The target is a VOC domain-containing protein from a Chloroflexota bacterium.

Target sequence: MASIGKVTLPPVSQVCIVVRDIEKAADYYTSTFGIGPFSIDEINMEGPILRGKPITLHIKVGFAQSGPLQVELIQPVEGENLYTEFLATHGEGLHHLGFEVDDLKGILAELATEGIEPIFHHDLGFYAYAYLNSDKVGGVIFELLWSRK

Starting minibinder sequence: GEEEEEEEREKRKELIAELIEEIIPMLTEEQLKKDEKLIEDFLENKEEYSLEELKEVKKRLLNPFKV

Predicted starting complex, target first:
Amino acid sequence: MASIGKVTLPPVSQVCIVVRDIEKAADYYTSTFGIGPFSIDEINMEGPILRGKPITLHIKVGFAQSGPLQVELIQPVEGENLYTEFLATHGEGLHHLGFEVDDLKGILAELATEGIEPIFHHDLGFYAYAYLNSDKVGGVIFELLWSRK
Amino acid sequence: GEEEEEEEREKRKELIAELIEEIIPMLTEEQLKKDEKLIEDFLENKEEYSLEELKEVKKRLLNPFKV
Repeated sequence: MASIGKVTLPPVSQVCIVVRDIEKAADYYTSTFGIGPFSIDEINMEGPILRGKPITLHIKVGFAQSGPLQVELIQPVEGENLYTEFLATHGEGLHHLGFEVDDLKGILAELATEGIEPIFHHDLGFYAYAYLNSDKVGGVIFELLWSRK
Repeated sequence: GEEEEEEEREKRKELIAELIEEIIPMLTEEQLKKDEKLIEDFLENKEEYSLEELKEVKKRLLNPFKV
């Protein structure tokens, strides 16, 4: 019996798709599959850390629910960020799975012992997120999401 | 009981302060306009919001930060 008790993630709570035209994608998801309407916001924020370096993150982000799962659409607007990298290497598509966790720092400390590190993160005090490197999980990006309780 | 009621009161105070002092000040003009009615109702009636209602306000206003 193998031990797997270093980290137990909660159920997946978010799936994110990177798109080139968020309004068109949101309309398509809503009209074709009934996923929507999306609440769309534009973010232009200094301070997120990408591979150890601060960046300005300029994106449009949209959210809708599919039952317990939050569907997130992201359209990069300008600048270099994780999403522009994804578009350049993969085109549009599934980007990450998100997990809402109670103890972000504790989980990150445990994952570090396994060589799993955040590649993109931001700590706002009341909210924080960390995208993990994907090379040990089949190229899938996992995002840990945390909000102050 | 009495301990549970005091604990809930303290969490309500903390969450109201967080919304007013940290979260709302970071919202963009676009987000403020989008959620204007929600924010106005919260600011005018915050003492009448239950803990669960305050959590829902926070969840809604956090959306632009969730990436």

All structures and effects on binding described here come from computation, not experiment.

## Mutant 1: P64V and F65Q

For the binder mutations P64V and F65Q, the prediction is that binding is sharply down. In the binder's C-terminal loop, P64 only grazes target D41 and I43, whereas F65 nestles against target M45, L124 and F126. The mutant cannot be placed reliably on the target. A polar amide is probably a poor substitute for a ring in this hydrophobic patch, although losing proline may also loosen the loop. The starting design remains the parent sequence.

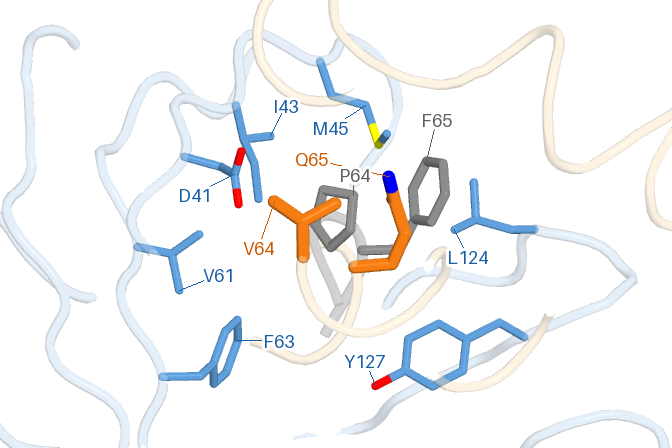
F65Q and P64V near target D41, I43, M45 and L124, with old side chains in gray, new ones in orange and target residues in blue. Dashes in these pictures mark polar contacts in a single prediction; a bond that most other predictions lack is treated as absent in the text.

## Mutant 2: K11R and E30Y

As modelled, the K11R/E30Y mutant may well bind as tightly as the parent sequence. In helix 1, K11 brushes target K149, while R11 makes no lasting contact. In helix 2, E30Y removes a negative charge near target E42, but the tyrosine only skims target D41 and E42. Binder N63 and K66 gain polar contacts, and K34 loses a hydrogen bond. Neither mutation is kept.

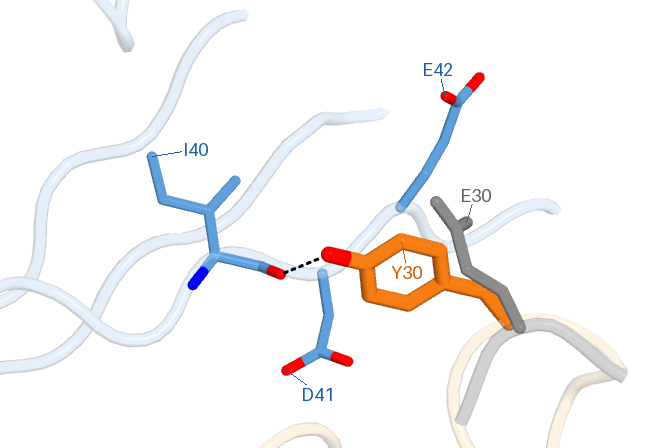
E30Y beside target I40, D41 and E42.

## Mutant 3: M26N and N63M

With M26N and N63M, predicted binding is essentially unaffected. Binder residue 26, in helix 1, still lies against target F126, and residue 63, in helix 3, against target F63. These aromatic contacts appear to accept either an amide or a thioether, though opposing effects could cancel. The parent sequence stands.

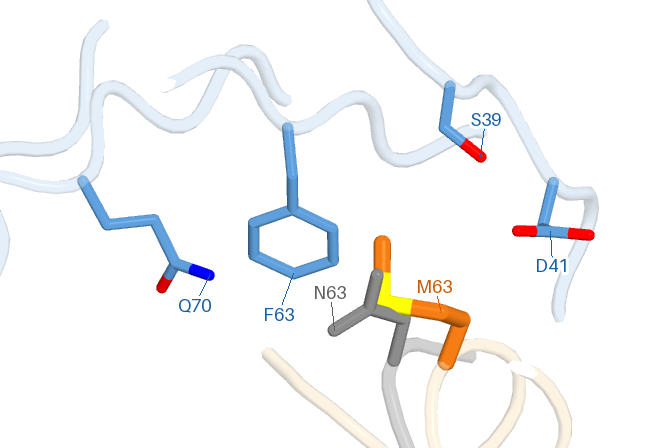
N63M among target S39, D41, F63 and Q70.

## Mutant 4: L19I and L62M

Together, L19I and L62M seem to enhance predicted affinity. Binder residue 19, in helix 1, has no persistent target contact in either form. In helix 3, M62 rests against target F126 and Y127 as leucine does, and its flexible, sulfur-containing chain may fit the rings better. Binder V67 also moves its backbone hydrogen bond from target Y131 to Y127 and settles against Y131. Credit cannot be divided between the mutations, and both enter the parent sequence.

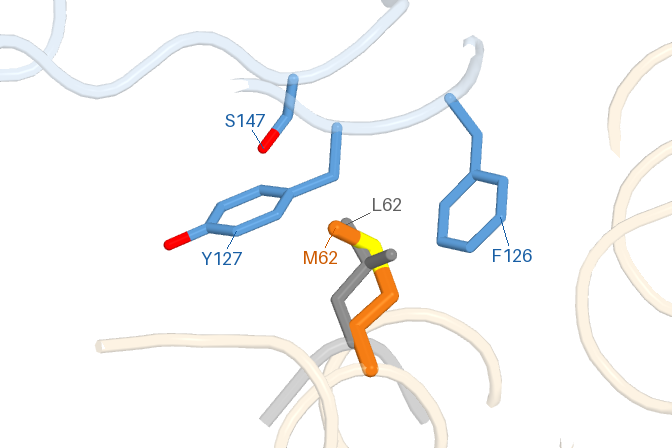
L62M beside target F126, Y127 and S147.

## Mutant 5: K34Y and M62L

Were the binder to take on K34Y and M62L, the expected result would be a large loss of binding. K34, in helix 2, forms a salt bridge with target D41 and a hydrogen bond to the backbone of target I40. No dependable pose emerges for the mutant. Since M62L restores the starting leucine beside target F126 and Y127, the likelier culprit is the uncharged tyrosine, which cannot keep the salt bridge. Both are discarded.

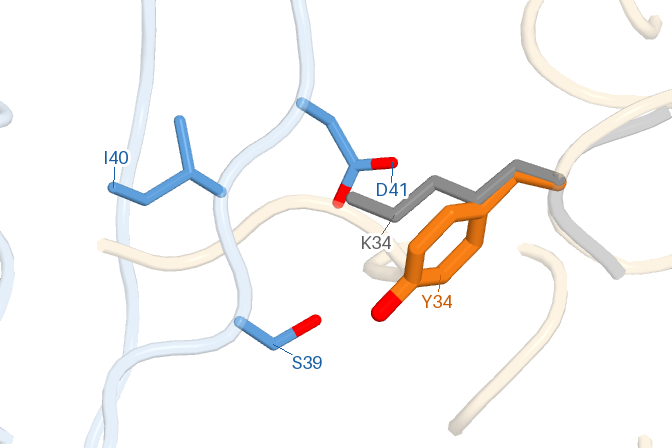
K34Y laid onto the parent's pose, near target S39, I40 and D41.

## Mutant 6: M62F and F65L

The computed call for M62F with F65L is that binding is far down. Binder F62 still meets target F126 and Y127, but L65 makes only glancing contact with the patch around target M45 and L124. Binder K58 and K66 also lose contacts. Leucine may be too small to replace the ring at 65, though added bulk at 62 could contribute. The parent sequence is retained.

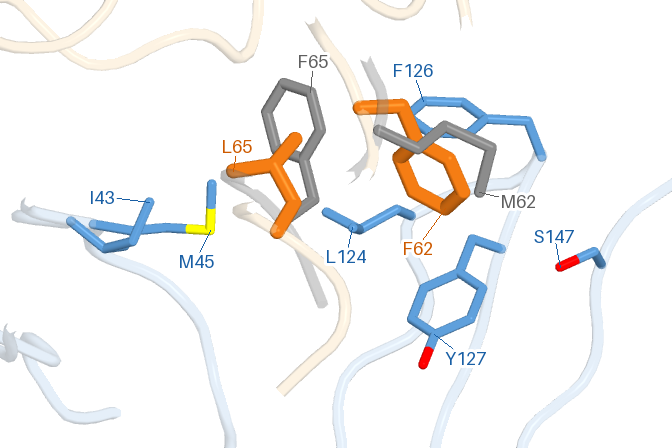
F65L and M62F with target M45, L124, F126 and Y127.

## Mutant 7: E22Y and K34Y

The E22Y/K34Y mutant is predicted to bind much less tightly than the parent sequence. E22, in helix 1, forms a salt bridge with target R148, whereas Y22 finds no stable partner. The pose shifts, and binder Y34 lies among target I43, M45, L124, F126 and Y127 instead of at D41. The two salt bridges may help orient the binder, and the new hydrophobic contact apparently does not replace them. Neither mutation is kept.

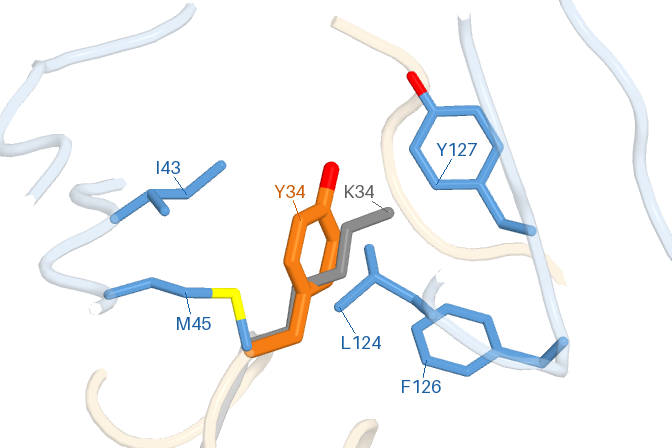
K34Y near target I43, M45, L124, F126 and Y127, with the old binder laid onto the new pose.

## Mutant 8: K58A and R60Q

In the case of K58A and R60Q, modelled binding is about unchanged. Helix 3 gives up the K58 hydrogen bond to the backbone of target R148 and the R60 links to target S39 and D41. In a shifted pose, binder A58 meets target F126, binder K34 engages target S39, and binder K55 bonds to the backbone of target K149. These gains may offset the losses, which include the binder's E22 salt bridge. The parent sequence stands.

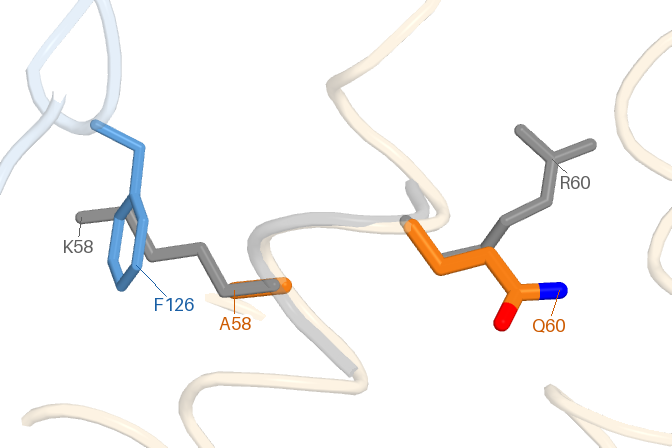
K58A and R60Q with target F126, the old binder laid onto the new pose.

## Mutant 9: E22N and F65I

E22N with F65I seems to diminish computed affinity greatly. Asparagine lacks the charge that pairs binder E22 with target R148, and isoleucine lacks the flat ring that binder F65 presents to target M45, L124 and F126. The mutant has no reliable pose, and either loss could be responsible. Both mutations are dropped.

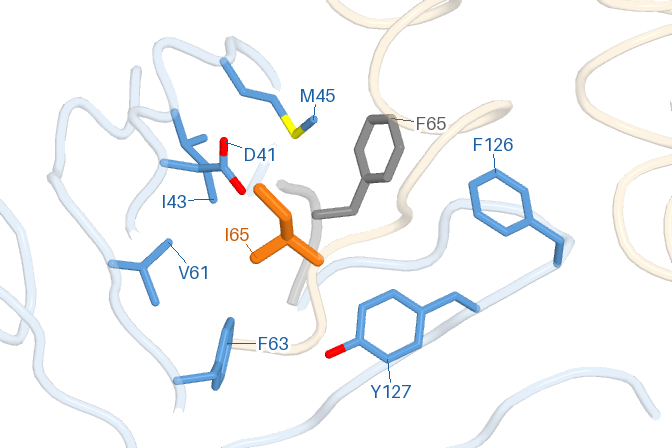
F65I with target I43, M45, F126 and Y127.

## Mutant 10: Q31E and P64L

Introducing Q31E and P64L would bring no appreciable change in predicted binding. In helix 2, Q31 hydrogen-bonds to the backbone of target E42, a residue that E31 scarcely reaches. In the loop, L64 makes fuller contact with target D41 than proline does, and binder K66 gains target Q70, E100 and L145 as partners. Proline thus looks dispensable, pointing to F65Q as the main problem in mutant 1. The parent sequence is unchanged.

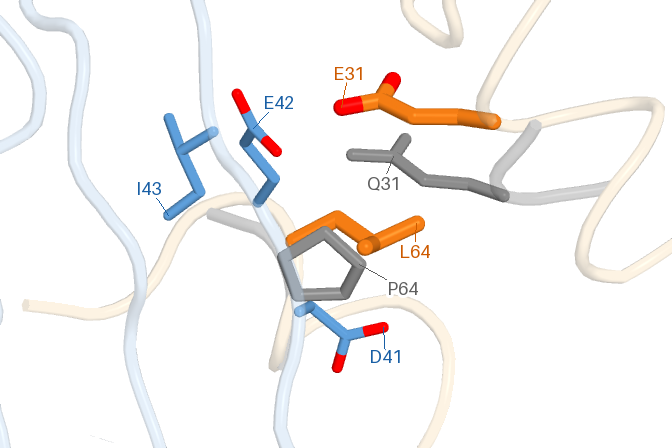
P64L and Q31E beside target D41, E42 and I43.

## Mutant 11: K58Q and F65H

For K58Q and F65H, the forecast is that binding is steeply down. Binder Q58 loses the hydrogen bond to target R148, and binder H65 keeps target M45 and L124 but not F126. Because removing K58 is tolerated in mutant 8, the smaller, more polar ring at 65 is the likelier cause. Neither is carried forward.

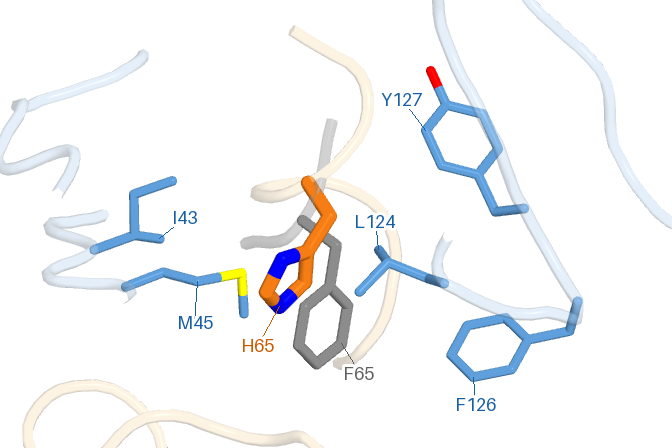
F65H among target I43, M45, L124, F126 and Y127.

## Mutant 12: E22Q and K66E

By calculation, the E22Q/K66E mutant may well bind far more weakly than the parent sequence. E22Q neutralizes the partner of target R148, while K66E puts a carboxylate where the loop lysine lies along target F63 and Y127. No trustworthy complex results, and the two charge changes cannot be separated. The parent sequence is retained.

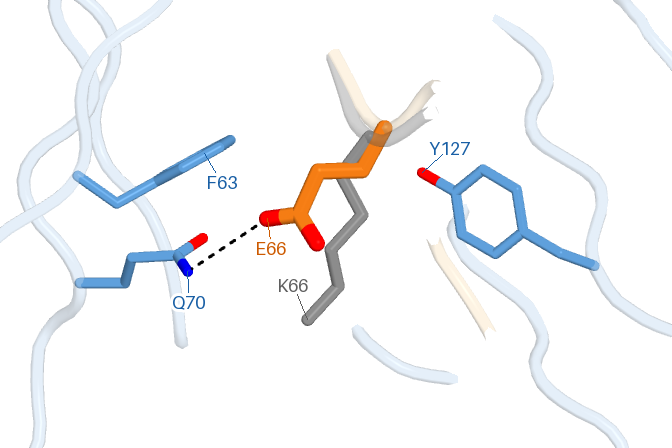
K66E near target F63, Q70 and Y127.

## Mutant 13: E18H and M62L

With E18H and M62L, predicted binding suffers. In helix 1, H18 stays against target F126 and R148 but lacks the glutamate's salt bridge to R148. Binder L62 keeps the same aromatic neighbors, while the backbone hydrogen bond of binder V67 returns from target Y127 to Y131. This mirrors mutant 4 and suggests a preference for methionine at 62, without isolating it. Neither is kept.

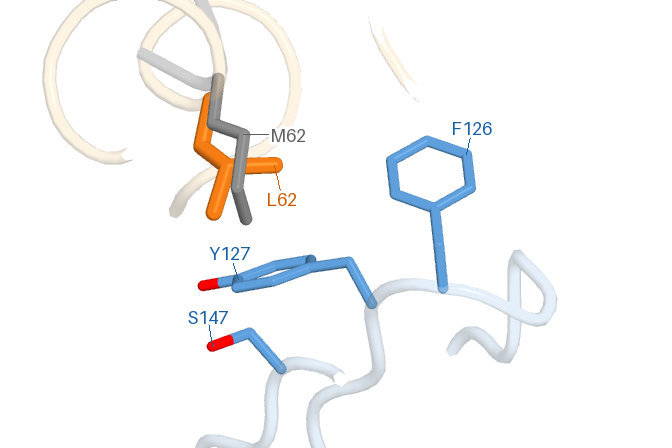
M62L beside target F126, Y127 and S147.

## Mutant 14: E18W and V67I

The pair E18W and V67I appears to reduce modelled affinity severely. Binder W18 touches target F126, R148 and K149 but forms no salt bridge. At the binder's C terminus, V67 sits against target Y129 and Y131; I67 instead meets target I59, V61 and Y129, trading the backbone bond to Y127 for bonds to H96 and Y131. The contacts do not readily explain so large a drop. Both mutations are discarded.

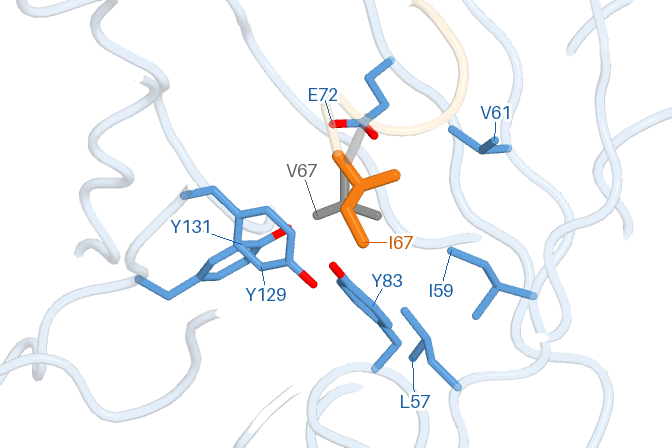
V67I among target L57, I59, V61, Y129 and Y131.

## Mutant 15: E22M and V67K

Were the binder to carry E22M and V67K, a major loss of binding would be expected. Methionine cannot form the salt bridge to target R148, and lysine brings length and charge to the valine's largely hydrophobic site by target Y129 and Y131. Either could explain why no convincing pose is found. The parent sequence stands.

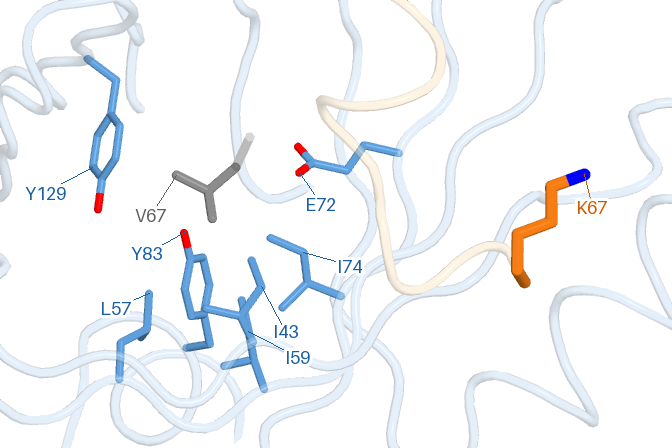
V67K laid onto the parent's pose, near target L57, I59, E72 and Y129.

## Mutant 16: L15K and L27M

The computed call for L15K and L27M is that binding is up. Neither position 15, in helix 1, nor position 27, in the following loop, touches the target consistently before or after. Elsewhere, binder I19 comes to rest against target R148, while binder E18 loses its contacts with target F126 and R148, including the salt bridge. The effect is presumably indirect, as the contacts offer no clear explanation. Both mutations join the parent sequence.

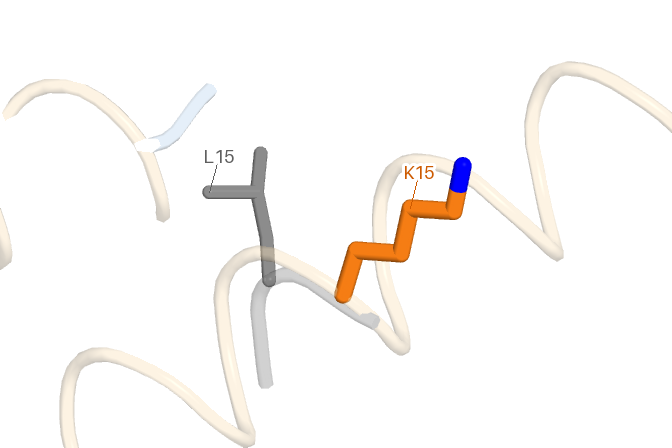
L15K, with no target residue near enough to be drawn.

## Mutant 17: F65M and K66V

The F65M/K66V mutant is expected to bind less tightly than the parent sequence. Binder M65 retains target M45 and F126 but loses L124, while binder V66 keeps the lysine's contacts with target F63 and Y127. Binder Q31 and N63 also lose hydrogen bonds. Methionine probably covers the hydrophobic patch less fully than phenylalanine, although K66V may share the cost. Neither is adopted.

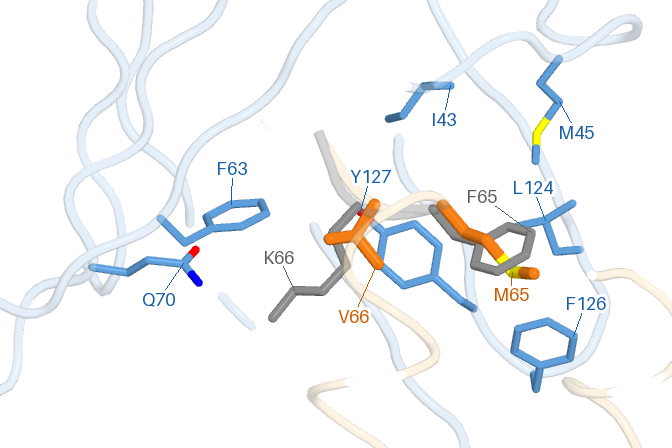
F65M and K66V with target M45, F63, L124, F126 and Y127.

## Mutant 18: E22D and E30L

With E22D and E30L, computed binding suffers heavily. Binder D22 keeps the salt bridge to target R148 and touches F126, while binder L30 removes a like charge near target E42 and makes no lasting contact. However, binder I19, I23 and Q31 lose their respective contacts with target R148, F126 and E42. The shorter aspartate may hold its bridge at the expense of helix 1 packing, though E30L cannot be excluded. Neither is kept.

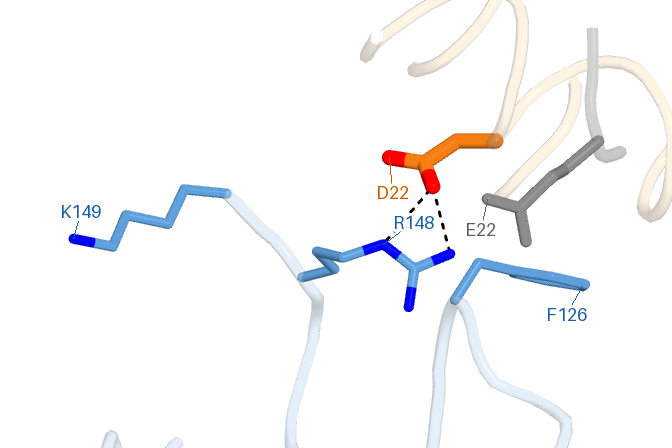
E22D beside target F126, R148 and K149.

## Final design and target preferences

The best design carries L15K, L19I, L27M and L62M. Its interface is modelled with confidence, and it is predicted to bind far better than the starting design.

Final sequence: GEEEEEEEREKRKEKIAEIIEEIIPMMTEEQLKKDEKLIEDFLENKEEYSLEELKEVKKRLMNPFKV

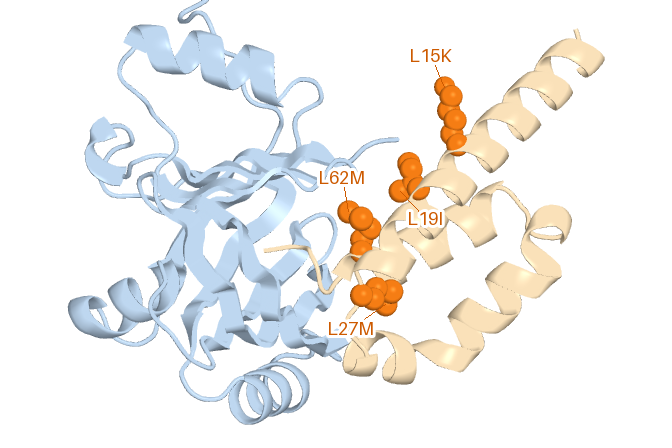
The final complex, with the target in pale blue, the binder in pale orange and side chains that differ from the start as orange spheres.

The predictions favor hydrophobic coverage of target F126 and Y127, supplied by binder I23, M26, M62 and the C-terminal loop. In that loop they favor phenylalanine at 65 for target M45, L124 and F126, lysine at 66 along target F63 and Y127, and a compact valine at 67 beside target Y129 and Y131. Complementary charges flank this core, with binder E22 paired to target R148 and binder K34 to target D41.

Binder positions 11, 26, 31, 58, 60, 63 and 64 each accept at least one substitution, and positions that make no direct contact can improve predicted binding. The predictions argue against smaller or more polar residues at 65, neutral or shorter ones at 22, tyrosine at 34, a negative charge at 66 and larger side chains at 67. Because every mutant carries two mutations, these preferences for single positions remain inferences.